# Reshaping a nanobody against a NirD/YgiW/YdeI family protein

The nanobody covers a patch made of a short helix, two strands joined by a turn, and a neighbouring loop. This surface belongs to a NirD/YgiW/YdeI family stress tolerance protein from Pseudomonadota.

Target sequence: MKQILAGAALTLIASGAIAAEPAGGFRGPDSLRLVTVAEAGQLGDDTAVKLQGHIVKALGDEKYEFRDETGTITVEIEREKWNGVEATPDTLVEIQGEIDKDWYRSGVEVEVDGVRLVQ

Starting nanobody: QVQLQESGGGLEQAGDSLRLSCAASGLPGSIGSAGWFRQAPGKEREFVAYINLALGTTYYTNSVKGRFTISRDNAKNTVYLQMNSLKPEDTAVYYCARSLSVNYTEDEDEYDYWGQGTQVTVSS

All structures and binding changes here are computer predictions, with nothing measured at the bench. Numbering runs sequentially along each chain, without an antibody scheme. Each step makes replacements in the binder's running best, initially the starting nanobody.

## Step 1

Is S101T with Y104F a predicted upgrade for binding? No, it is a large downgrade. In the binder's CDR3, Ser101 makes a backbone hydrogen bond to target Thr72, and Tyr104 grazes target Ser106. The variant cannot be placed reliably, so neither replacement can be singled out.

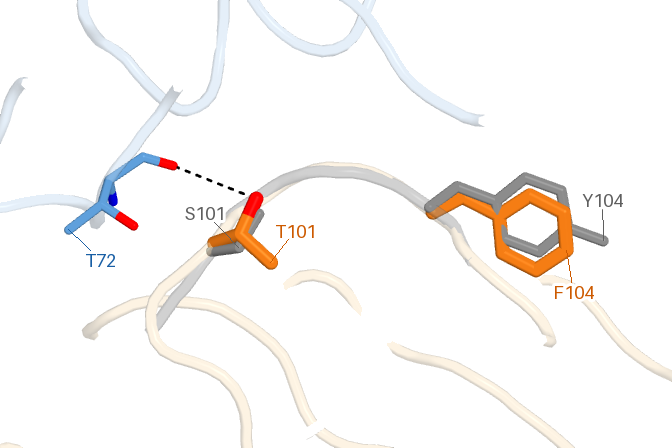
S101T and Y104F with target Thr72, showing old side chains in gray, new ones in orange and target residues in blue. Only one of the repeated predictions is pictured each time, with dashes for its possible hydrogen bonds; only those that persist from model to model count as bonds in the text.

## Step 2

Do A54P and T57I improve predicted affinity? No, it drops. In CDR2, proline keeps alanine's contact with target Thr70 and adds target Ala38. Isoleucine still rests against target Gln42 but cannot make threonine's hydrogen bond, and binder Leu55 loses its packing there. These losses may outweigh new contacts from binder Ile31 and Tyr104.

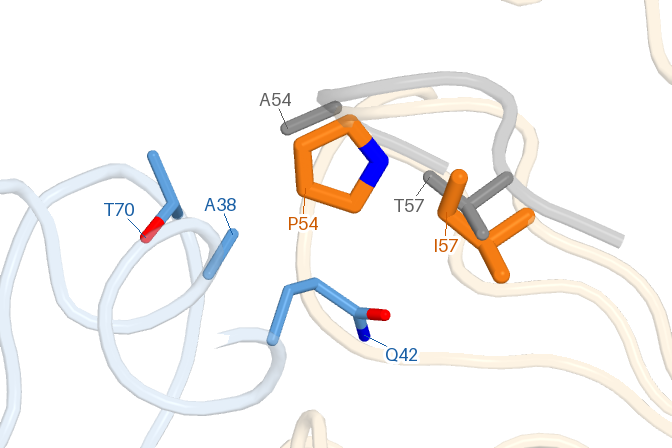
A54P and T57I with target Ala38, Gln42 and Thr70.

## Step 3

Is S101T with Y104Q affinity-enhancing, reducing or neutral? It is predicted to be strongly reducing. Glutamine, like tyrosine, only brushes the target. Binder Thr105 gains a hydrogen bond to target Ser106, but binder residue 101 loses its bond to target Thr72, and binder Val102 leaves target Gly71. Threonine's branching may disturb the backbone here.

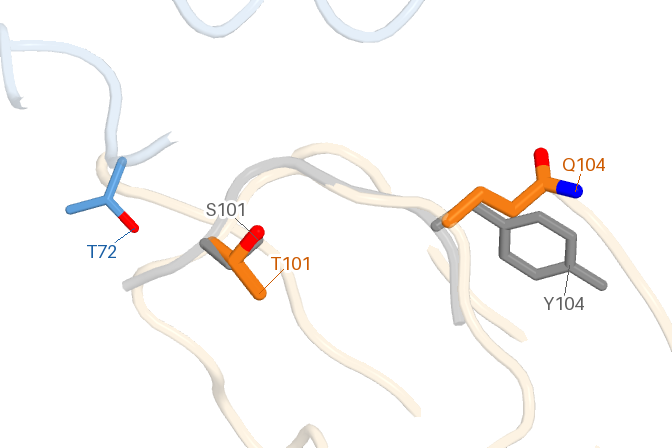
S101T and Y104Q with target Thr72.

## Step 4

Are G32P and L100V an upgrade over the running best? No, predicted binding is far worse. Binder Gly32 and Leu100 make backbone hydrogen bonds with target Thr70 and Thr72, respectively, whereas the variant has no dependable pose. Proline's rigid ring could upset that geometry, though valine may contribute.

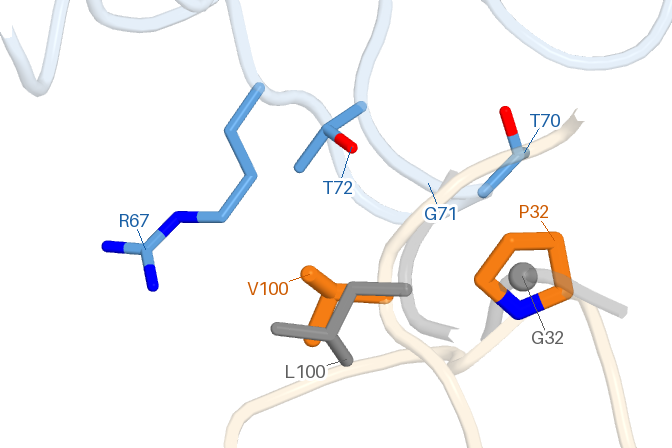
G32P and L100V with target Arg67, Thr70, Gly71 and Thr72.

## Step 5

Does affinity improve with G32Y and L55G? No, it is predicted to fall sharply, and the complex becomes uncertain. Tyrosine adds bulk where binder Gly32 bonds to target Thr70, while L55G removes the side chain lying against target Ala38, Glu39 and Gln42. Either could be costly.

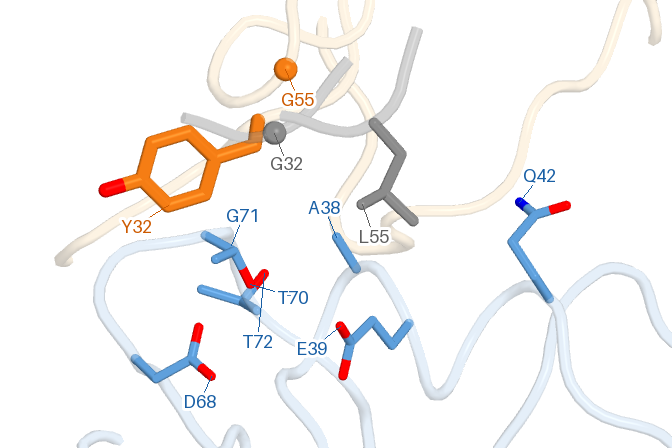
G32Y and L55G with target Ala38, Glu39, Gln42 and Thr70.

## Step 6

How should S30D with L55G be categorised? As strongly affinity-reducing in the prediction, with no trustworthy pose. Binder Ser30 only skims target Thr70, but aspartate brings negative charge toward a turn containing target Glu69. Repulsion is possible, though losing binder Leu55 from the target helix might suffice.

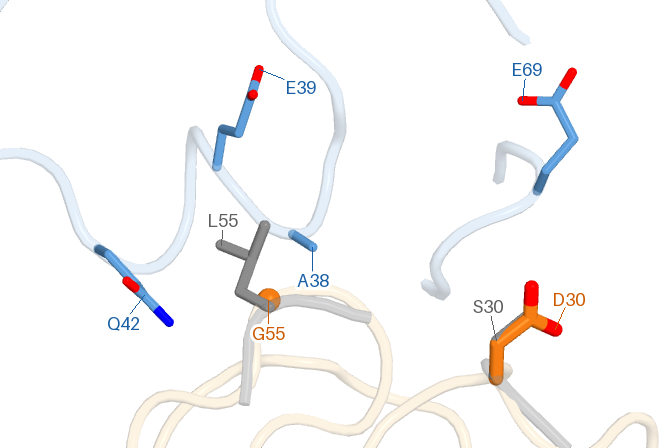
S30D and L55G, laid onto the earlier pose, with target Ala38, Glu39, Gln42 and Glu69.

## Step 7

Would G32D with L55N upgrade binding? No, a steep downgrade is predicted, and the binder's placement is unresolved. Aspartate may crowd the backbone bond to target Thr70, and polar asparagine may be a poor substitute for leucine against the target helix.

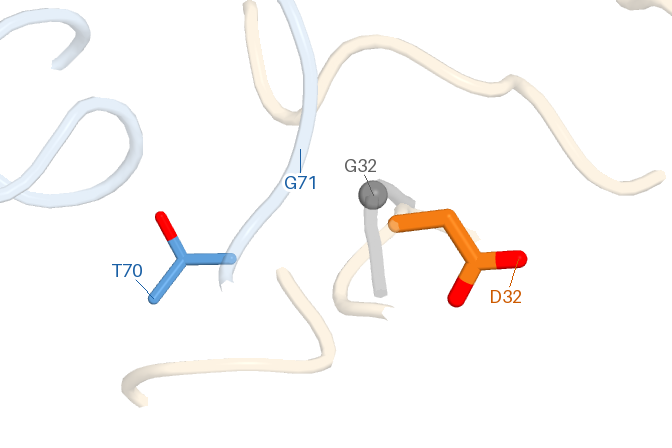
G32D, laid onto the earlier pose, with target Thr70 and Gly71.

## Step 8

Can N52L and L55Y raise affinity? No, modelled affinity drops a long way. Leucine turns a glancing contact with target Gln42 into packing, and tyrosine keeps the helix contacts of binder Leu55. CDR3 gains contacts too, but binder Ala54 loses target Thr70. The added bulk may shift CDR2 unfavorably.

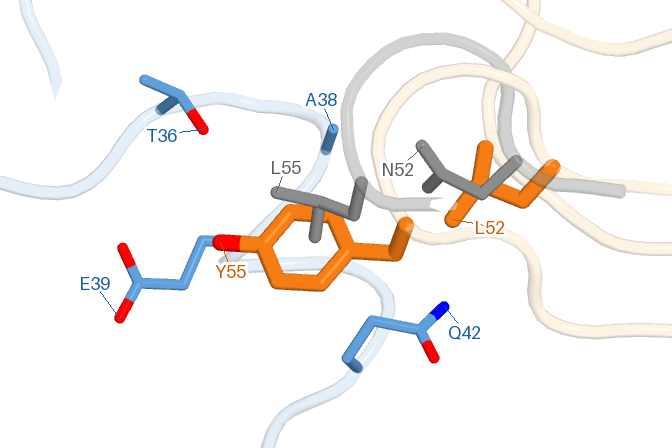
N52L and L55Y with target Thr36, Ala38, Glu39 and Gln42.

## Step 9

Do A34S and S101G enhance affinity, reduce it or leave it alone? They are predicted to enhance it, and both enter the running best. Binder residue 34 has no steady target contact before or after, and glycine keeps serine's backbone bond to target Thr72. The contacts do not explain the gain, although glycine's flexibility might ease the loop's fit.

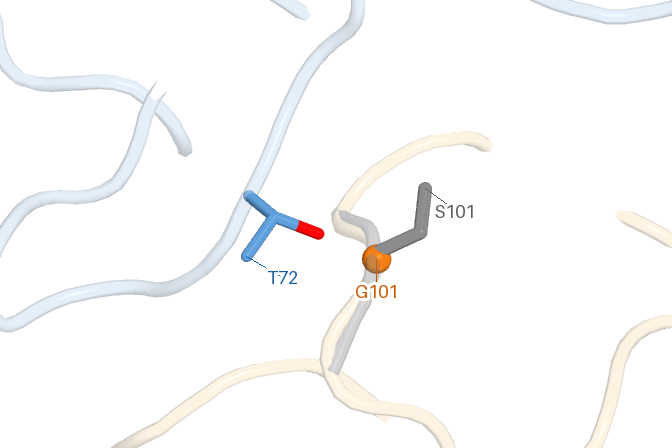
S101G with target Thr72.

## Step 10

Is A54G with N103T an upgrade on the new running best? No, predicted binding is much poorer, with no reliable arrangement of the pair. A54G removes a methyl group from a residue that meets target Thr70. Binder Asn103 lies against target Gly107 and hydrogen-bonds to the backbone of target Val108, which shorter threonine may not reach.

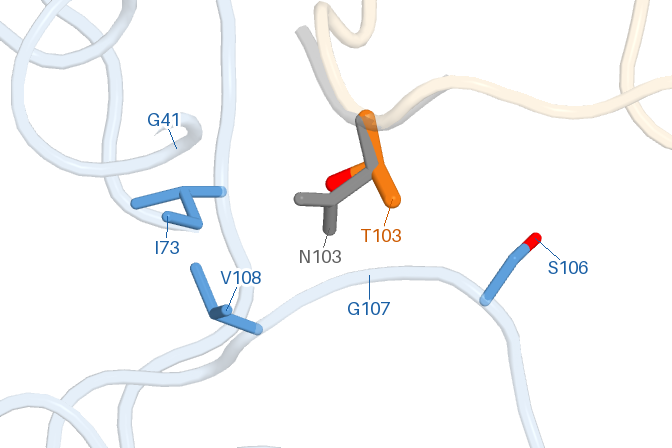
N103T, laid onto the earlier pose, with target Ser106, Gly107 and Val108.

## Step 11

Does V102T improve affinity? No, this single replacement greatly lowers predicted affinity. Binder Val102 nestles among target Val37, Ala38, Gly71 and Ile73. Threonine keeps the backbone pairing with target Thr72 and adds a hydrogen bond there, but loses target Ile73, while binder Thr57 stops packing against target Gln42. Since the two side chains are similar in shape, the likely cost is a hydroxyl in nonpolar surroundings.

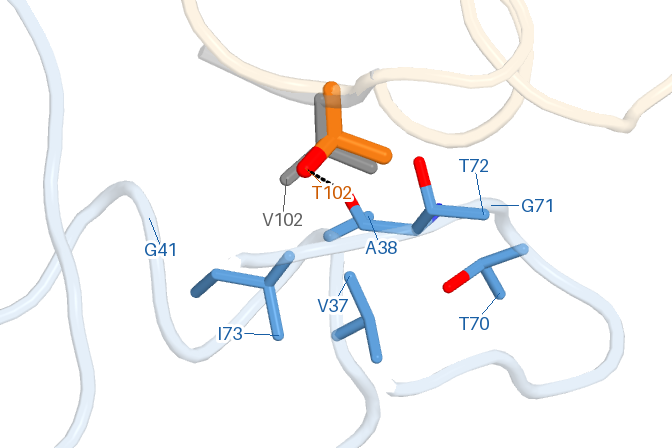
V102T with target Val37, Ala38, Gly71, Thr72 and Ile73.

## Step 12

Which category fits G32A with L55M: enhancing, reducing or neutral? Strongly reducing, by prediction, and no convincing pose emerges. Even a methyl group may hinder the backbone's approach to target Thr70, or flexible methionine may fit the target helix less well than leucine.

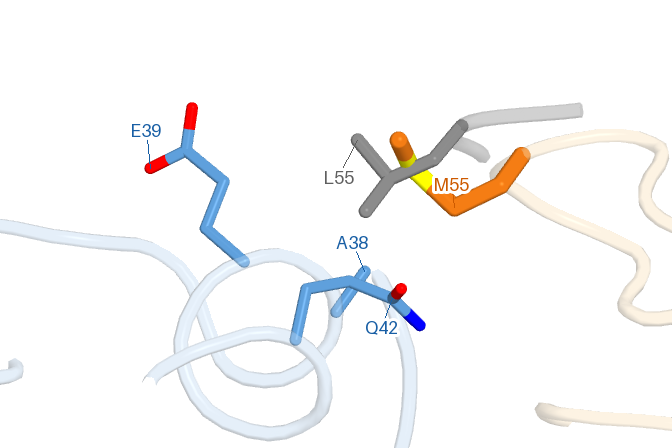
L55M with target Ala38, Glu39 and Gln42.

## Step 13

Is V102P an upgrade for binding? No, it is a large predicted downgrade that leaves the pose in doubt. Proline is nonpolar but lacks a backbone NH and restricts the chain. It probably cannot reproduce valine's packing together with its pairing to target Thr72.

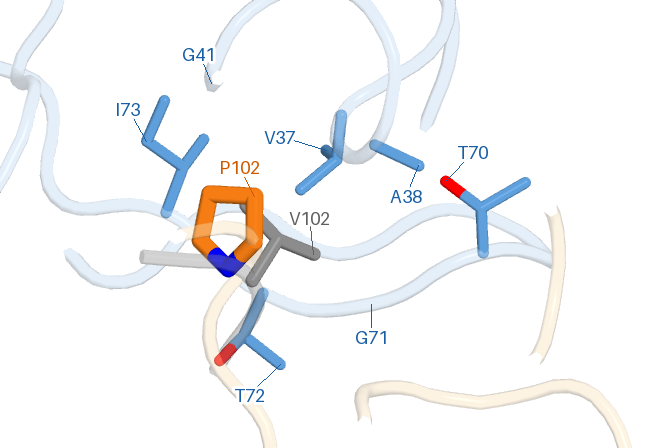
V102P with target Val37, Ala38, Thr72 and Ile73.

## Step 14

Will L100H and Y104T improve affinity? No, computed affinity falls heavily. Histidine keeps leucine's backbone bonds to target Thr72, threonine remains as peripheral as tyrosine, and binder Asn103 gains packing against target Val108. These contacts leave the loss unexplained.

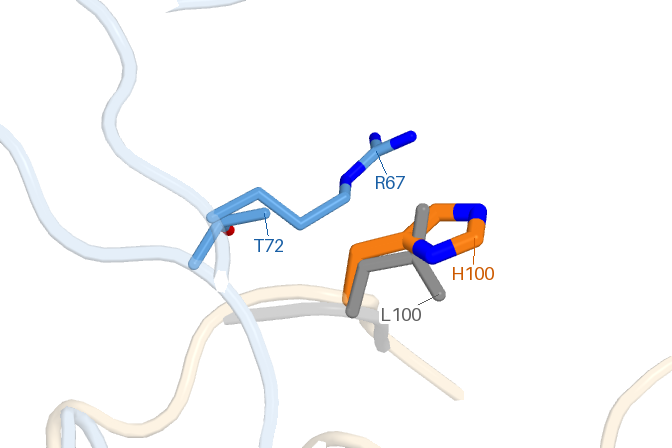
L100H with target Arg67 and Thr72.

## Step 15

Is S30Q with I31F enhancing, reducing or neutral for affinity? It is predicted to be enhancing, and both replacements are carried forward. In CDR1, glutamine turns serine's faint contact into a hydrogen bond to the backbone of target Glu69. Phenylalanine covers target Thr70 and Gly71, as isoleucine does, and extends to target Arg67 and Glu69. Longer reach at either position could explain the gain.

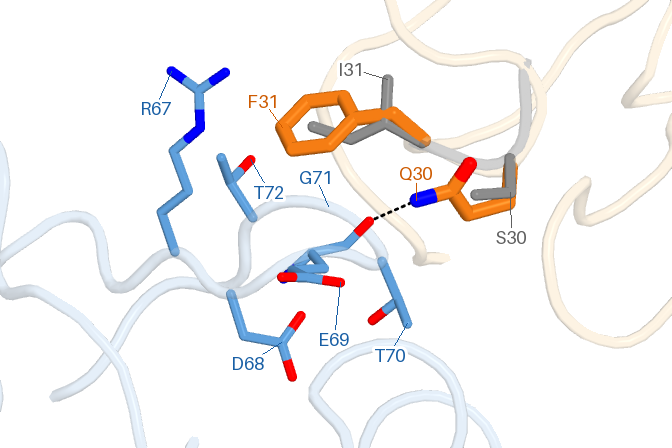
S30Q and I31F with target Arg67, Glu69, Thr70 and Gly71.

## Step 16

Do G101V and N103T upgrade the running best? No, expected binding is far weaker. Binder residues 101 and 102 lose their backbone bonds to target Thr72, and binder Val102 also loses target Gly71. Threonine retains target Gly107 but gives up asparagine's packing and hydrogen bond with target Val108. As in step 3, branching at binder position 101 may distort the loop.

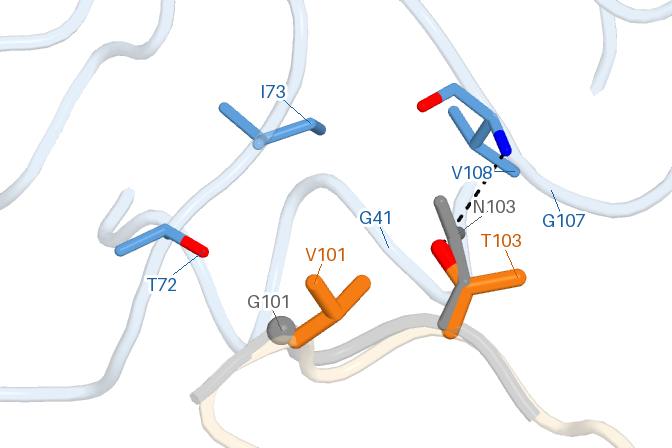
G101V and N103T with target Thr72, Gly107 and Val108.

## Step 17

Does N52Q improve affinity? Yes, predicted affinity improves, and glutamine joins the running best. Like asparagine, it only brushes target Ala38 and Gln42, though it now grazes target Thr70 too. The gain belongs to this replacement, but such light contacts do not establish why.

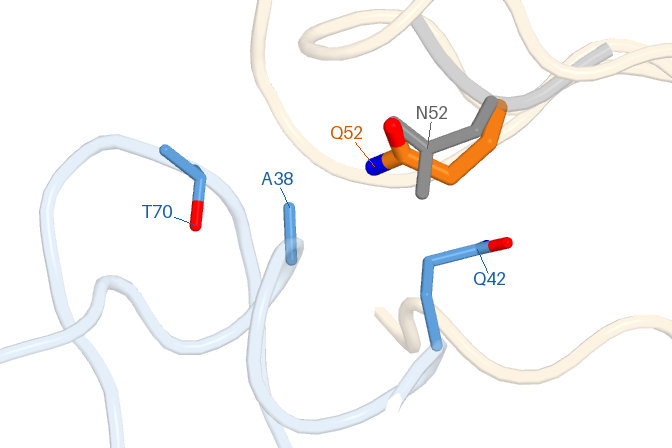
N52Q with target Ala38, Gln42 and Thr70.

## Step 18

Where does G32S fall: enhancing, reducing or neutral? It strongly reduces predicted affinity. Glycine's backbone bond to target Thr70 disappears, and serine hardly meets target Thr70 and Gly71. This lone replacement suggests that the position needs glycine's small size or backbone freedom, consistent with steps 4, 5, 7 and 12.

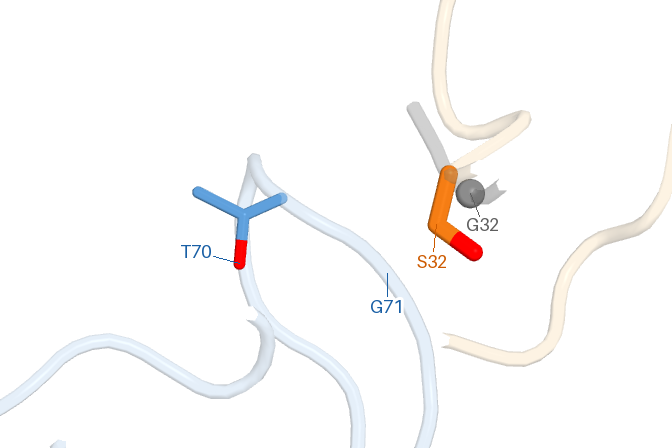
G32S with target Thr70 and Gly71.

## What this target wants

The best design comes from step 17 and carries S30Q, I31F, A34S, N52Q and S101G. It is predicted to bind far better than the start, with a confidently modelled interface.

Final nanobody: QVQLQESGGGLEQAGDSLRLSCAASGLPGQFGSSGWFRQAPGKEREFVAYIQLALGTTYYTNSVKGRFTISRDNAKNTVYLQMNSLKPEDTAVYYCARSLGVNYTEDEDEYDYWGQGTQVTVSS

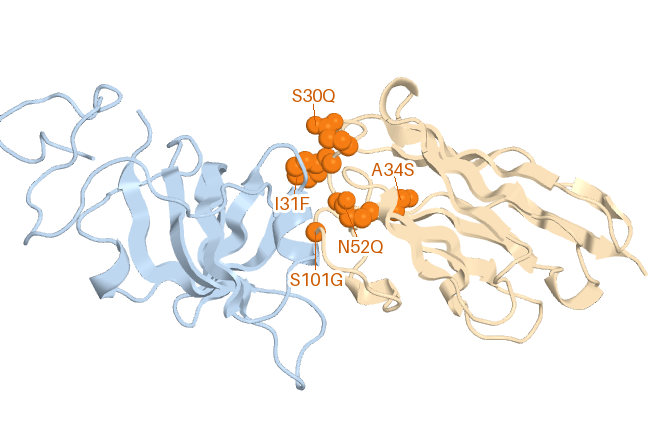
The final complex, with the target pale blue, the binder pale orange and side chains that differ from the start as orange spheres.

The predictions favor backbone pairing with the target's turn and strand: binder Gly32 with target Thr70, and binder Leu100 and Val102 with target Thr72. The clearest side-chain preferences in the binder are glycine at 32, nonpolar valine at 102 and glutamine over asparagine at 52.

Paired replacements give less certain support to a long polar residue at binder position 30, an aromatic at 31 and glycine at 101 alongside serine at 34. They also favor keeping binder Ala54 against the turn, Leu55 and Thr57 against the helix, and Asn103 within bonding reach of target Val108.

The predictions disfavor side chains at binder position 32, a hydroxyl or proline at 102, and probably branching at 101. Extra contacts elsewhere do not appear to compensate for losing the backbone pairing.